Shaping a minibinder for the leucine-responsive regulatory protein

A leucine on a target helix sits amid a cluster of binder side chains, near a strand that pairs with the binder's own. The target is the leucine-responsive regulatory protein of Pseudomonadota.

Target sequence: MKELDKIDFRILKILQQNARIPMTELAEKVGLSTTPVTERVRRLEREHYISGYHAHLNPHLLGKPLLVFVELKLQSKSGNIFEDFKKEVLKIPQIMECHLVSGEYDYLIKVRLPDMSAYRDMLGNILLQLPAASESRSYVVMEEVKENPVLDLD

Starting binder: MPRVRVRYADYDDAWDRLIELLRRGILKAIRLRPLGNDRYILTFEYRDGGEIEYEVDLSRYRRR

Predicted starting complex, target first:
């Protein structure tokens, strides 16, 4: 494809595994000098193939061992209500993911919490503060079998 | 469908009873279904098919 070449894909694969790699080492691994690799990384960032850089934290060591998924149904089907809902979700830092999904419920929400009391309060907050929130059904994750933030580019 | 009220409980008290029973490890899901006026039916669903329902008031979570 004209947009990304083989070297671009190799850069992305390496950066997904080690975003702190020095540019000199990255250049060596892809067979280029530092200047053209740096220019490629800047382009991948500018064009949003790289959407950002983040540390991947260990929630268990940081006192947030509880993982909960919430299915949420909205009362209304108005297009304005979905926009209002999105605006309010973006203001809630405890919500890690919120997806409009197919199926019986409207949204699937992922939260990470310290304990059951926080879970209780989170459900109350979601239902009373998010516009048009109606019914919820939620699940405590019993075992985290796999959570992989790395895209398969092969 | 007739209005069925299994138990009336303070929201925190219902959750405290759930926490006491979590050692059994048989929880399937937690549901909240609206009744209007910030009141809900809170349902704890268990894997053995059992359910415990409480009518609760969540008005304290509403912003003013």
């Amino acid at each position: 494809m004209k947009e990304l070449d083989k070297i671009d894909f190799r850069i992305l694969k390496i950066l997904q595994q080690n975003a702190r790699i020095p540019m000199t080492e990255l250049a060596e691994k892809v067979g280029l000098s530092t200047t053209p690799v740096t220019e490629r990384v800047r382009r991948l960032e500018r064009e949003h193939y790289i959407s950002g850089y983040h540390a991947h934290l260990n929630p268990h060591l940081l006192g947030k061992p509880l993982l909960v998924f919430v299915e949420l149904k909205l009362q209304s089907k108005s297009g304005n209500i979905f926009e209002d809902f999105k605006k309010e979700v973006l203001k809630i830092p405890q919500i890690m993911e919120c997806h409009l999904v197919s199926g019986e419920y409207d949204y699937l929400i992922k939260v990470r919490l310290p304990d059951m009391s926080a879970y209780r309060d989170m459900l109350g907050n979601i239902l009373l503060q998010l516009p048009a929130a109606s019914e919820s059904r939620s699940y405590v994750v019993m075992e985290e079998v796999k959570e992989n933030p790395v895209l398969d580019l092969d | 469908m007739p209005r069925v009220r299994v138990r009336y409980a303070d929201y925190d008290d219902a959750w405290d009873r759930l926490i006491e029973l979590l050692r059994r490890g048989i929880l399937k899901a937690i549901r909240l279904r609206p009744l209007g006026n910030d009141r809900y039916i809170l349902t704890f669903e268990y894997r053995d098919g059992g359910e415990i329902e409480y009518e609760v008031d969540l008005s304290r979570y509403r912003r003013r």

The structures and the effect of every mutation are computed predictions, not measurements. Mutations are always in the 64-residue binder, and any residue numbered above 64 is the target's. Each round alters the template, meaning the best design so far.

Which way does Tyr40Leu move predicted binding? Sharply downward. Tyr40, on the binder's second strand, rests against the target's Leu127 and Leu128. With leucine, no reliable bound arrangement emerges, suggesting that this hydrophobic patch needs a larger side chain.

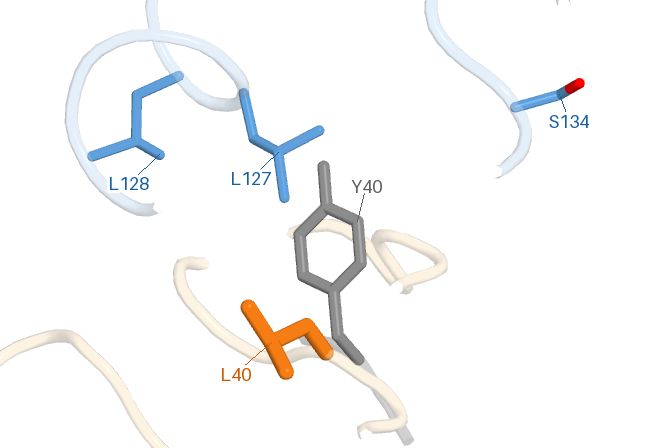
Tyr40Leu, with the old side chain gray, the new one orange, and target Leu127, Leu128 and Ser134 blue. These views use one predicted model apiece and draw its polar contacts as dashes; the text counts only contacts that most of the models share.

Would Pro34Lys make the binder better? Probably not; it looks far worse. Pro34, on the first strand, touches Ser134 and Glu135. Lysine adds a backbone hydrogen bond to Ser134 but leaves Glu135, and packing shifts elsewhere. Proline's rigidity may help position the strand.

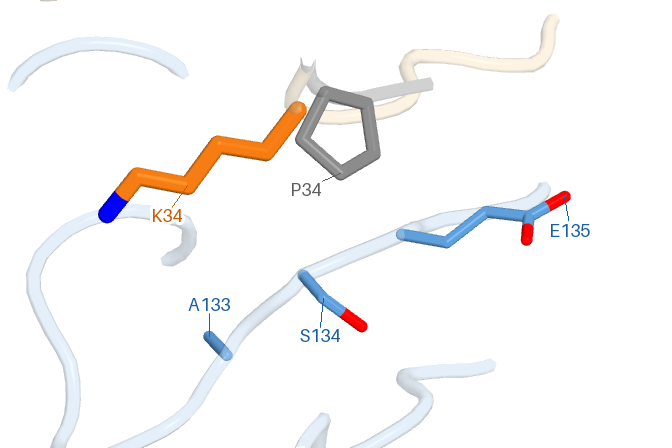
Pro34Lys beside target Ala133, Ser134 and Glu135.

Is Ile19Tyr with Arg60Asn predicted to bind more or less avidly than the template? Less avidly. On the binder's helix, Ile19 lies against Met116, which tyrosine only grazes. In the binder's tail, asparagine gives up Arg60's salt bridge to Asp121. Either loss could be responsible.

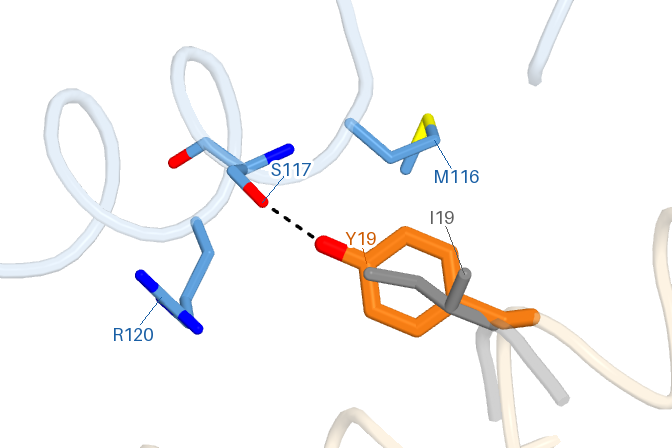
Ile19Tyr beside target Met116, Ser117 and Arg120.

Does Ile30Thr with Asp38Asn compromise modelled binding? Yes, severely. Strand residue Ile30 touches Tyr119 and pairs with the backbone of Ser138, while loop residue Asp38 meets Leu128. The variant cannot be placed with confidence, and this round cannot separate the two mutations.

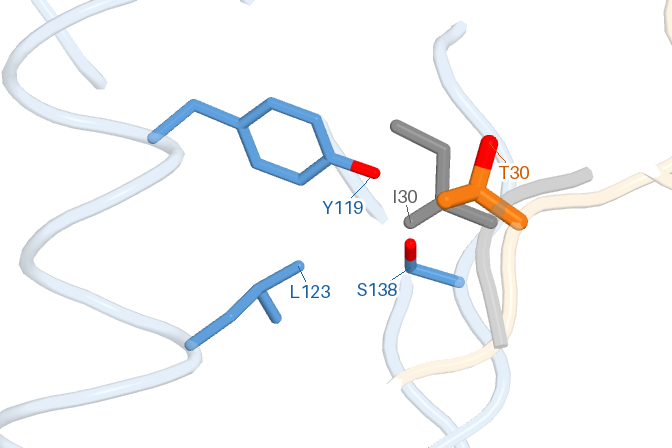
Ile30Thr beside target Tyr119, Leu123 and Ser138.

How does Leu32Gln alter recognition of the target? Predicted recognition worsens greatly. This strand position keeps its backbone hydrogen bond to Ser136 but stops packing against Leu123 and Leu127. A polar amide seems a poor match for those leucines.

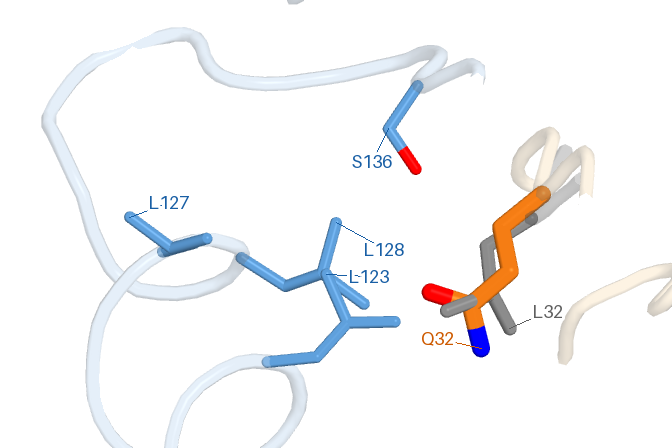
Leu32Gln beside target Leu123, Leu127, Leu128 and Ser136.

Does Asp38Asn alone hold the target more tightly? Seemingly not; its modelled grip loosens greatly. The loop residue leaves Leu128, and both Leu32 and Tyr40 lose Leu127. Since a leucine offers no partner for charge, the aspartate may instead be shaping the binder's loop.

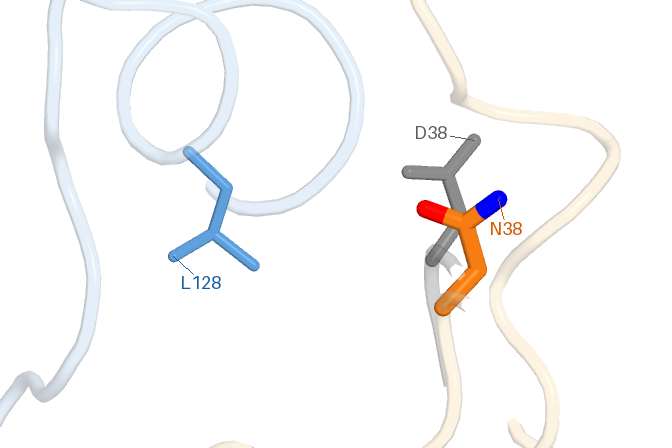
Asp38Asn beside target Leu128.

In which direction does Leu32Arg with Tyr40Trp shift computed binding? Downward. Arginine keeps Leu127 and the backbone bond to Ser136 but loses Leu123, while tryptophan keeps Leu128 but loses Leu127. Though larger, the pair apparently covers the leucine patch less well.

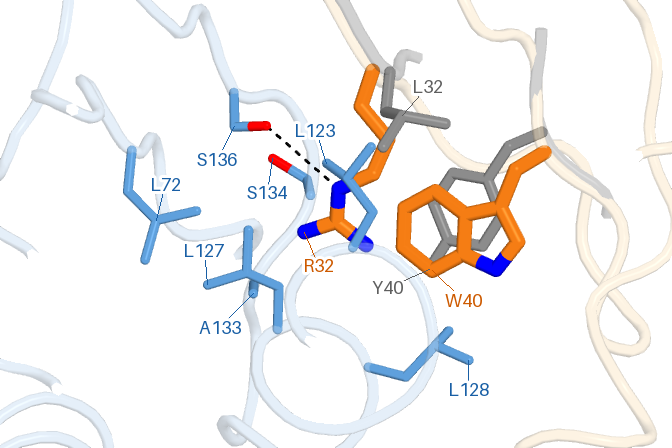
Leu32Arg and Tyr40Trp beside target Leu123, Leu127, Leu128 and Ser136.

Would Tyr61Arg improve the binder? Probably not; the prediction is far worse. In the tail, Tyr61 lies across Asp121, Gly124, Asn125 and Leu128 and hydrogen-bonds to Asp121. Arginine yields no dependable complex, perhaps because a flexible chain cannot replace the flat ring.

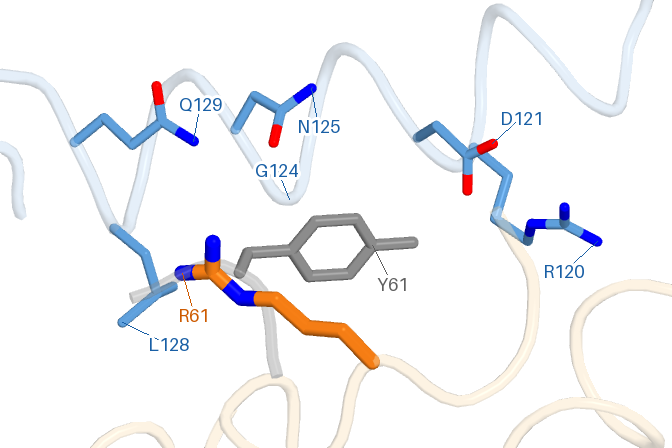
Tyr61Arg, laid onto the earlier design's pose, beside target Asp121, Gly124, Asn125 and Leu128.

Is Trp15Phe expected to bind more or less avidly? More avidly, and it becomes the template. Tryptophan on the binder's helix contacts Met116, Tyr119, Arg120 and Leu123. Phenylalanine keeps all but Met116, while Leu18 gains Tyr119, Leu22 gains Val140 and Arg33 gains Glu135. The smaller ring may let the binder settle closer.

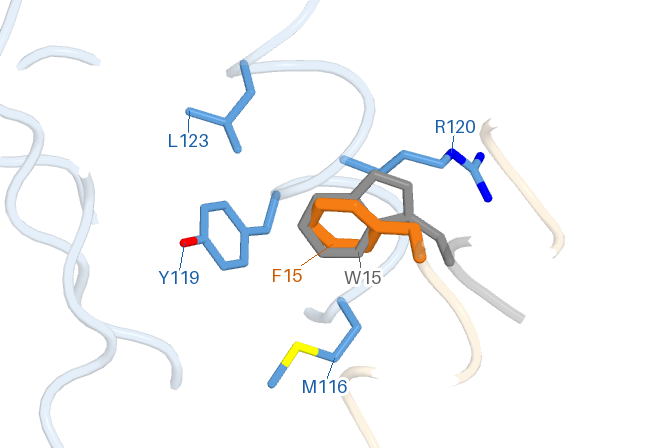
Trp15Phe beside target Met116, Tyr119, Arg120 and Leu123.

Does Leu18Ala with Ile19Glu compromise binding? No, it is a predicted improvement, and both mutations join the template. Leu18 touches Met116 and Tyr119, whereas alanine only brushes Met116. Glutamate preserves Ile19's contact with Met116, and Phe15 now reaches that methionine too. Trimming the helix face may make room, but neither mutation can be credited alone.

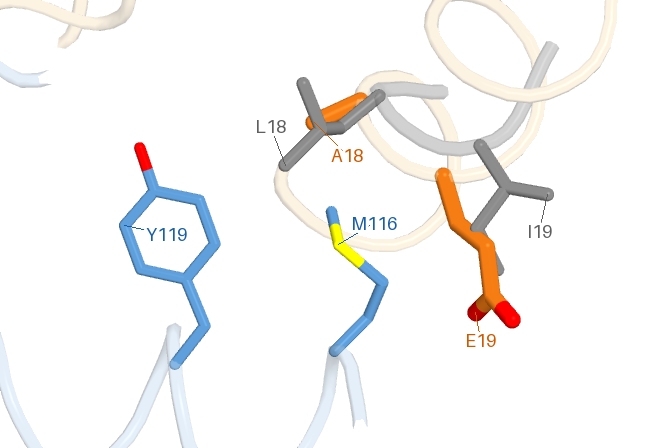
Leu18Ala and Ile19Glu beside target Met116 and Tyr119.

What does Ala29Glu do to recognition? It worsens greatly in the model. Glutamate retains alanine's contacts with Arg137 and Tyr139 on the target strand and forms a salt bridge to Arg137. However, Glu45 loses its own bridge to that arginine, and Phe15 loses Leu123. The new charge pair seems to displace an existing one.

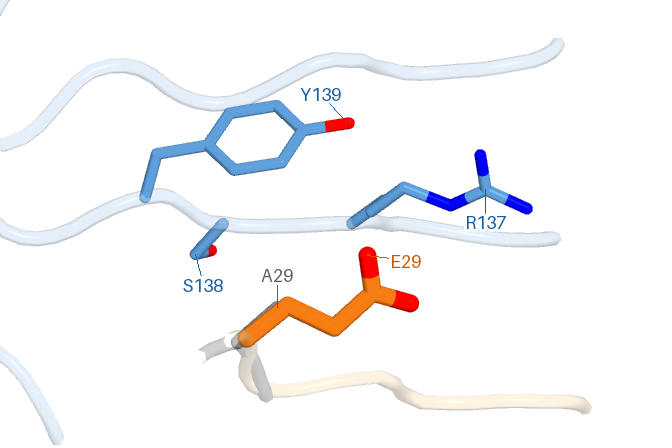
Ala29Glu beside target Arg137, Ser138 and Tyr139.

Does Ile30His with Arg63Ser tighten the binder's hold? Seemingly not; the predicted grip loosens. Histidine keeps isoleucine's contacts and adds a hydrogen bond to Tyr119, but serine loses the tail arginine's hydrogen bond to Gln129. The cost could come from that loss or from placing a polar ring in the interface.

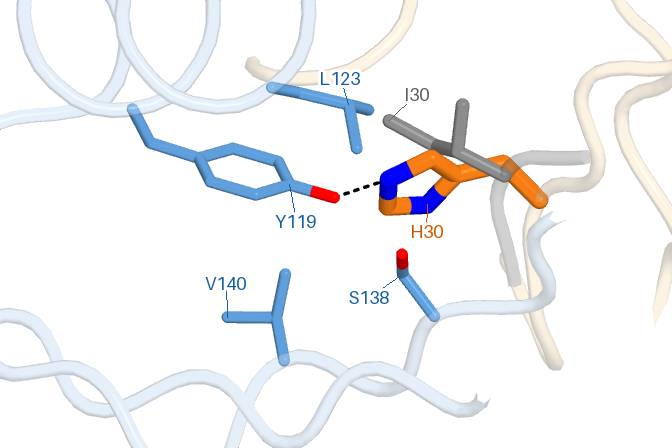
Ile30His beside target Tyr119, Leu123, Ser138 and Val140.

Does Tyr61Phe send predicted binding up or down? Down. Without the hydroxyl, the hydrogen bond to Asp121 disappears. The ring stays on Gly124 and Asn125 but leaves Asp121 and Leu128. Together with the arginine result, this suggests that both ring and hydroxyl contribute.

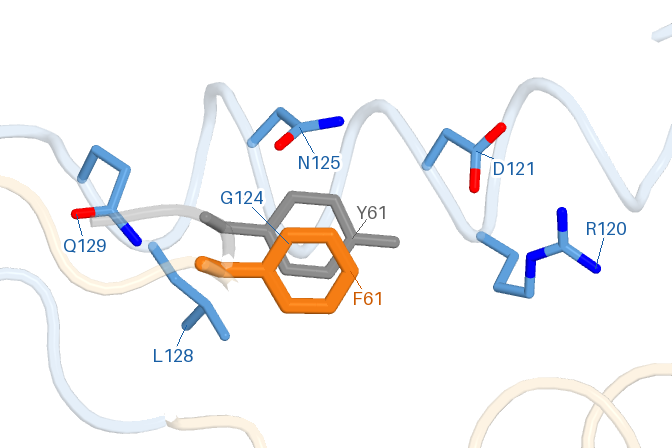
Tyr61Phe beside target Asp121, Gly124, Asn125 and Leu128.

Would Glu19Met with Asp38Glu make a better binder? Probably not; it looks worse. Methionine reaches beyond Met116 to Tyr119 and Val140, and Glu38 still meets Leu128. Yet Phe15 loses Met116 and Ile30 loses Tyr119, so the added packing may come at the expense of other binder residues.

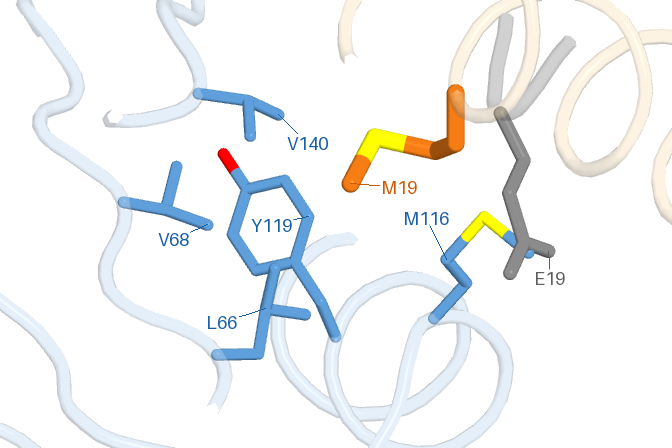
Glu19Met, with the old binder laid onto the new pose, beside target Met116, Tyr119 and Val140.

Does Tyr11Leu with Arg31Asn bind more or less avidly in the model? Less avidly. On the helix, leucine still touches Arg120 but cannot make tyrosine's hydrogen bond to its backbone. On the strand, asparagine trades packing against Arg137 for a hydrogen bond to it. The new bonds, here and elsewhere, apparently do not repay the losses.

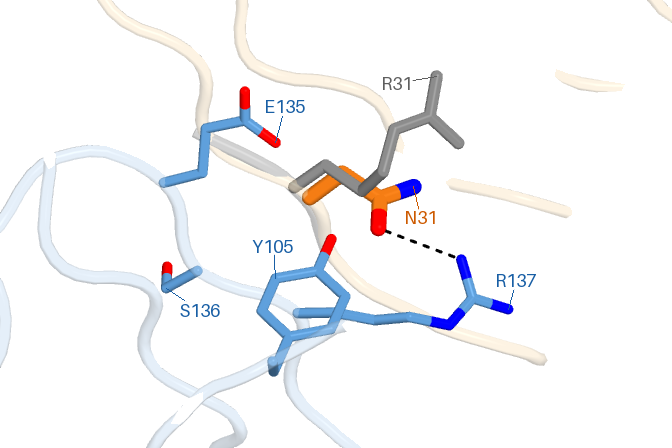
Arg31Asn beside target Tyr105, Glu135, Ser136 and Arg137.

Does Glu19Asp compromise predicted binding? Yes, it does. Both acids contact Met116, so the local contacts do not explain the result. Farther off, Phe15 loses Leu123, Ile30 loses Tyr119 and Leu32 loses Leu127, hinting that the shorter side chain changes how the binder sits.

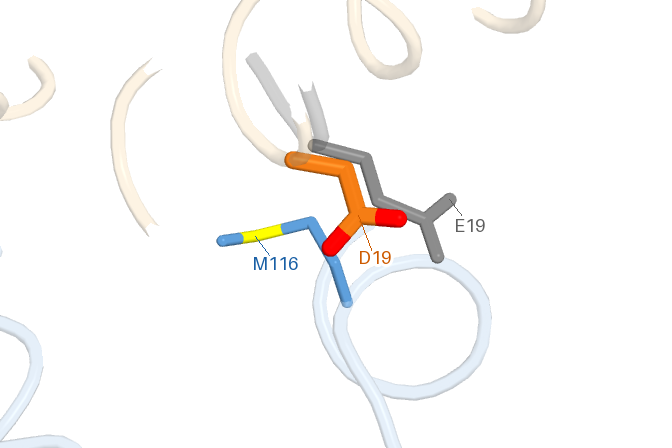
Glu19Asp beside target Met116.

How does Leu32Ile with Asp38Thr affect recognition? Computed recognition worsens. Isoleucine keeps Leu123 and the backbone bond to Ser136 but swaps Leu127 for Leu128, while threonine drops aspartate's contact with Leu128. Both new side chains branch close to the backbone, which may fit this region poorly.

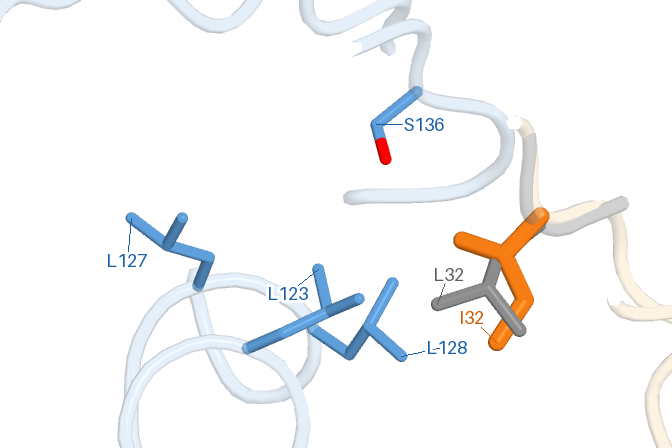
Leu32Ile beside target Leu123, Leu127, Leu128 and Ser136.

Does Glu19Lys with Arg31Met hold on more tightly? Seemingly not; the modelled grip weakens. Position 19 still touches Met116 and position 31 still touches Arg137, so these contacts offer little explanation. The binder's Asp12 now lies near the target's Asp121, a possible source of repulsion.

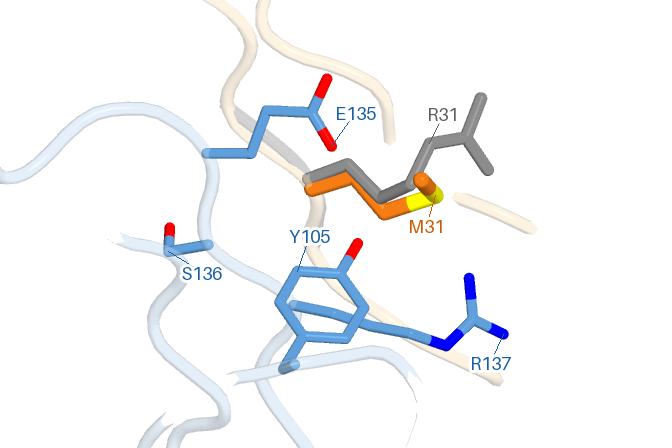
Arg31Met beside target Tyr105, Glu135, Ser136 and Arg137.

The best design overall carries Trp15Phe, Leu18Ala and Ile19Glu. It is predicted to be far better than the start, with a confidently modelled interface.

Final binder: MPRVRVRYADYDDAFDRAEELLRRGILKAIRLRPLGNDRYILTFEYRDGGEIEYEVDLSRYRRR

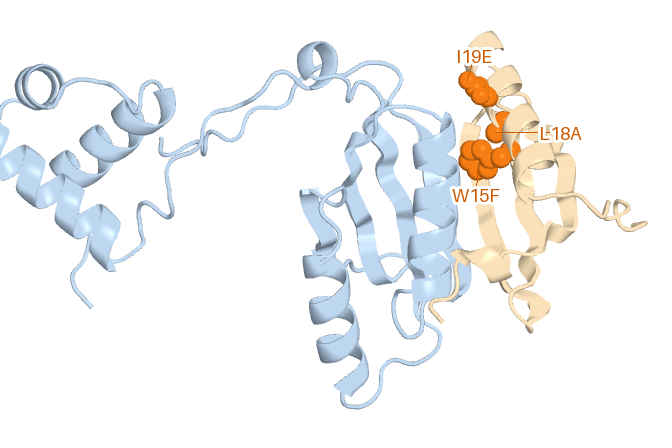
The final complex, with the target pale blue, the binder pale orange and the side chains changed from the start as orange spheres.

Against this target, the predictions favor a compact helix face over Met116, Tyr119, Arg120 and Leu123: phenylalanine rather than tryptophan at binder position 15, and alanine at 18 together with glutamate at 19. Nearby, Tyr11 and Asp12 make polar bonds to Arg120. They also favor a strand that pairs with Ser136 and Ser138, carrying small Ala29, hydrophobic Ile30 and Leu32, and rigid Pro34. Around the target's Leu127 and Leu128, they prefer aspartate at 38 and tyrosine at both 40 and 61, with the hydroxyl of Tyr61 bonding to Asp121.

They disfavor polar replacements for Leu32, a shorter acid at 19, and an acid at 29 that may compete with Glu45 for Arg137. An added hydrogen bond or salt bridge is no guarantee of a predicted gain when existing contacts are lost along with it.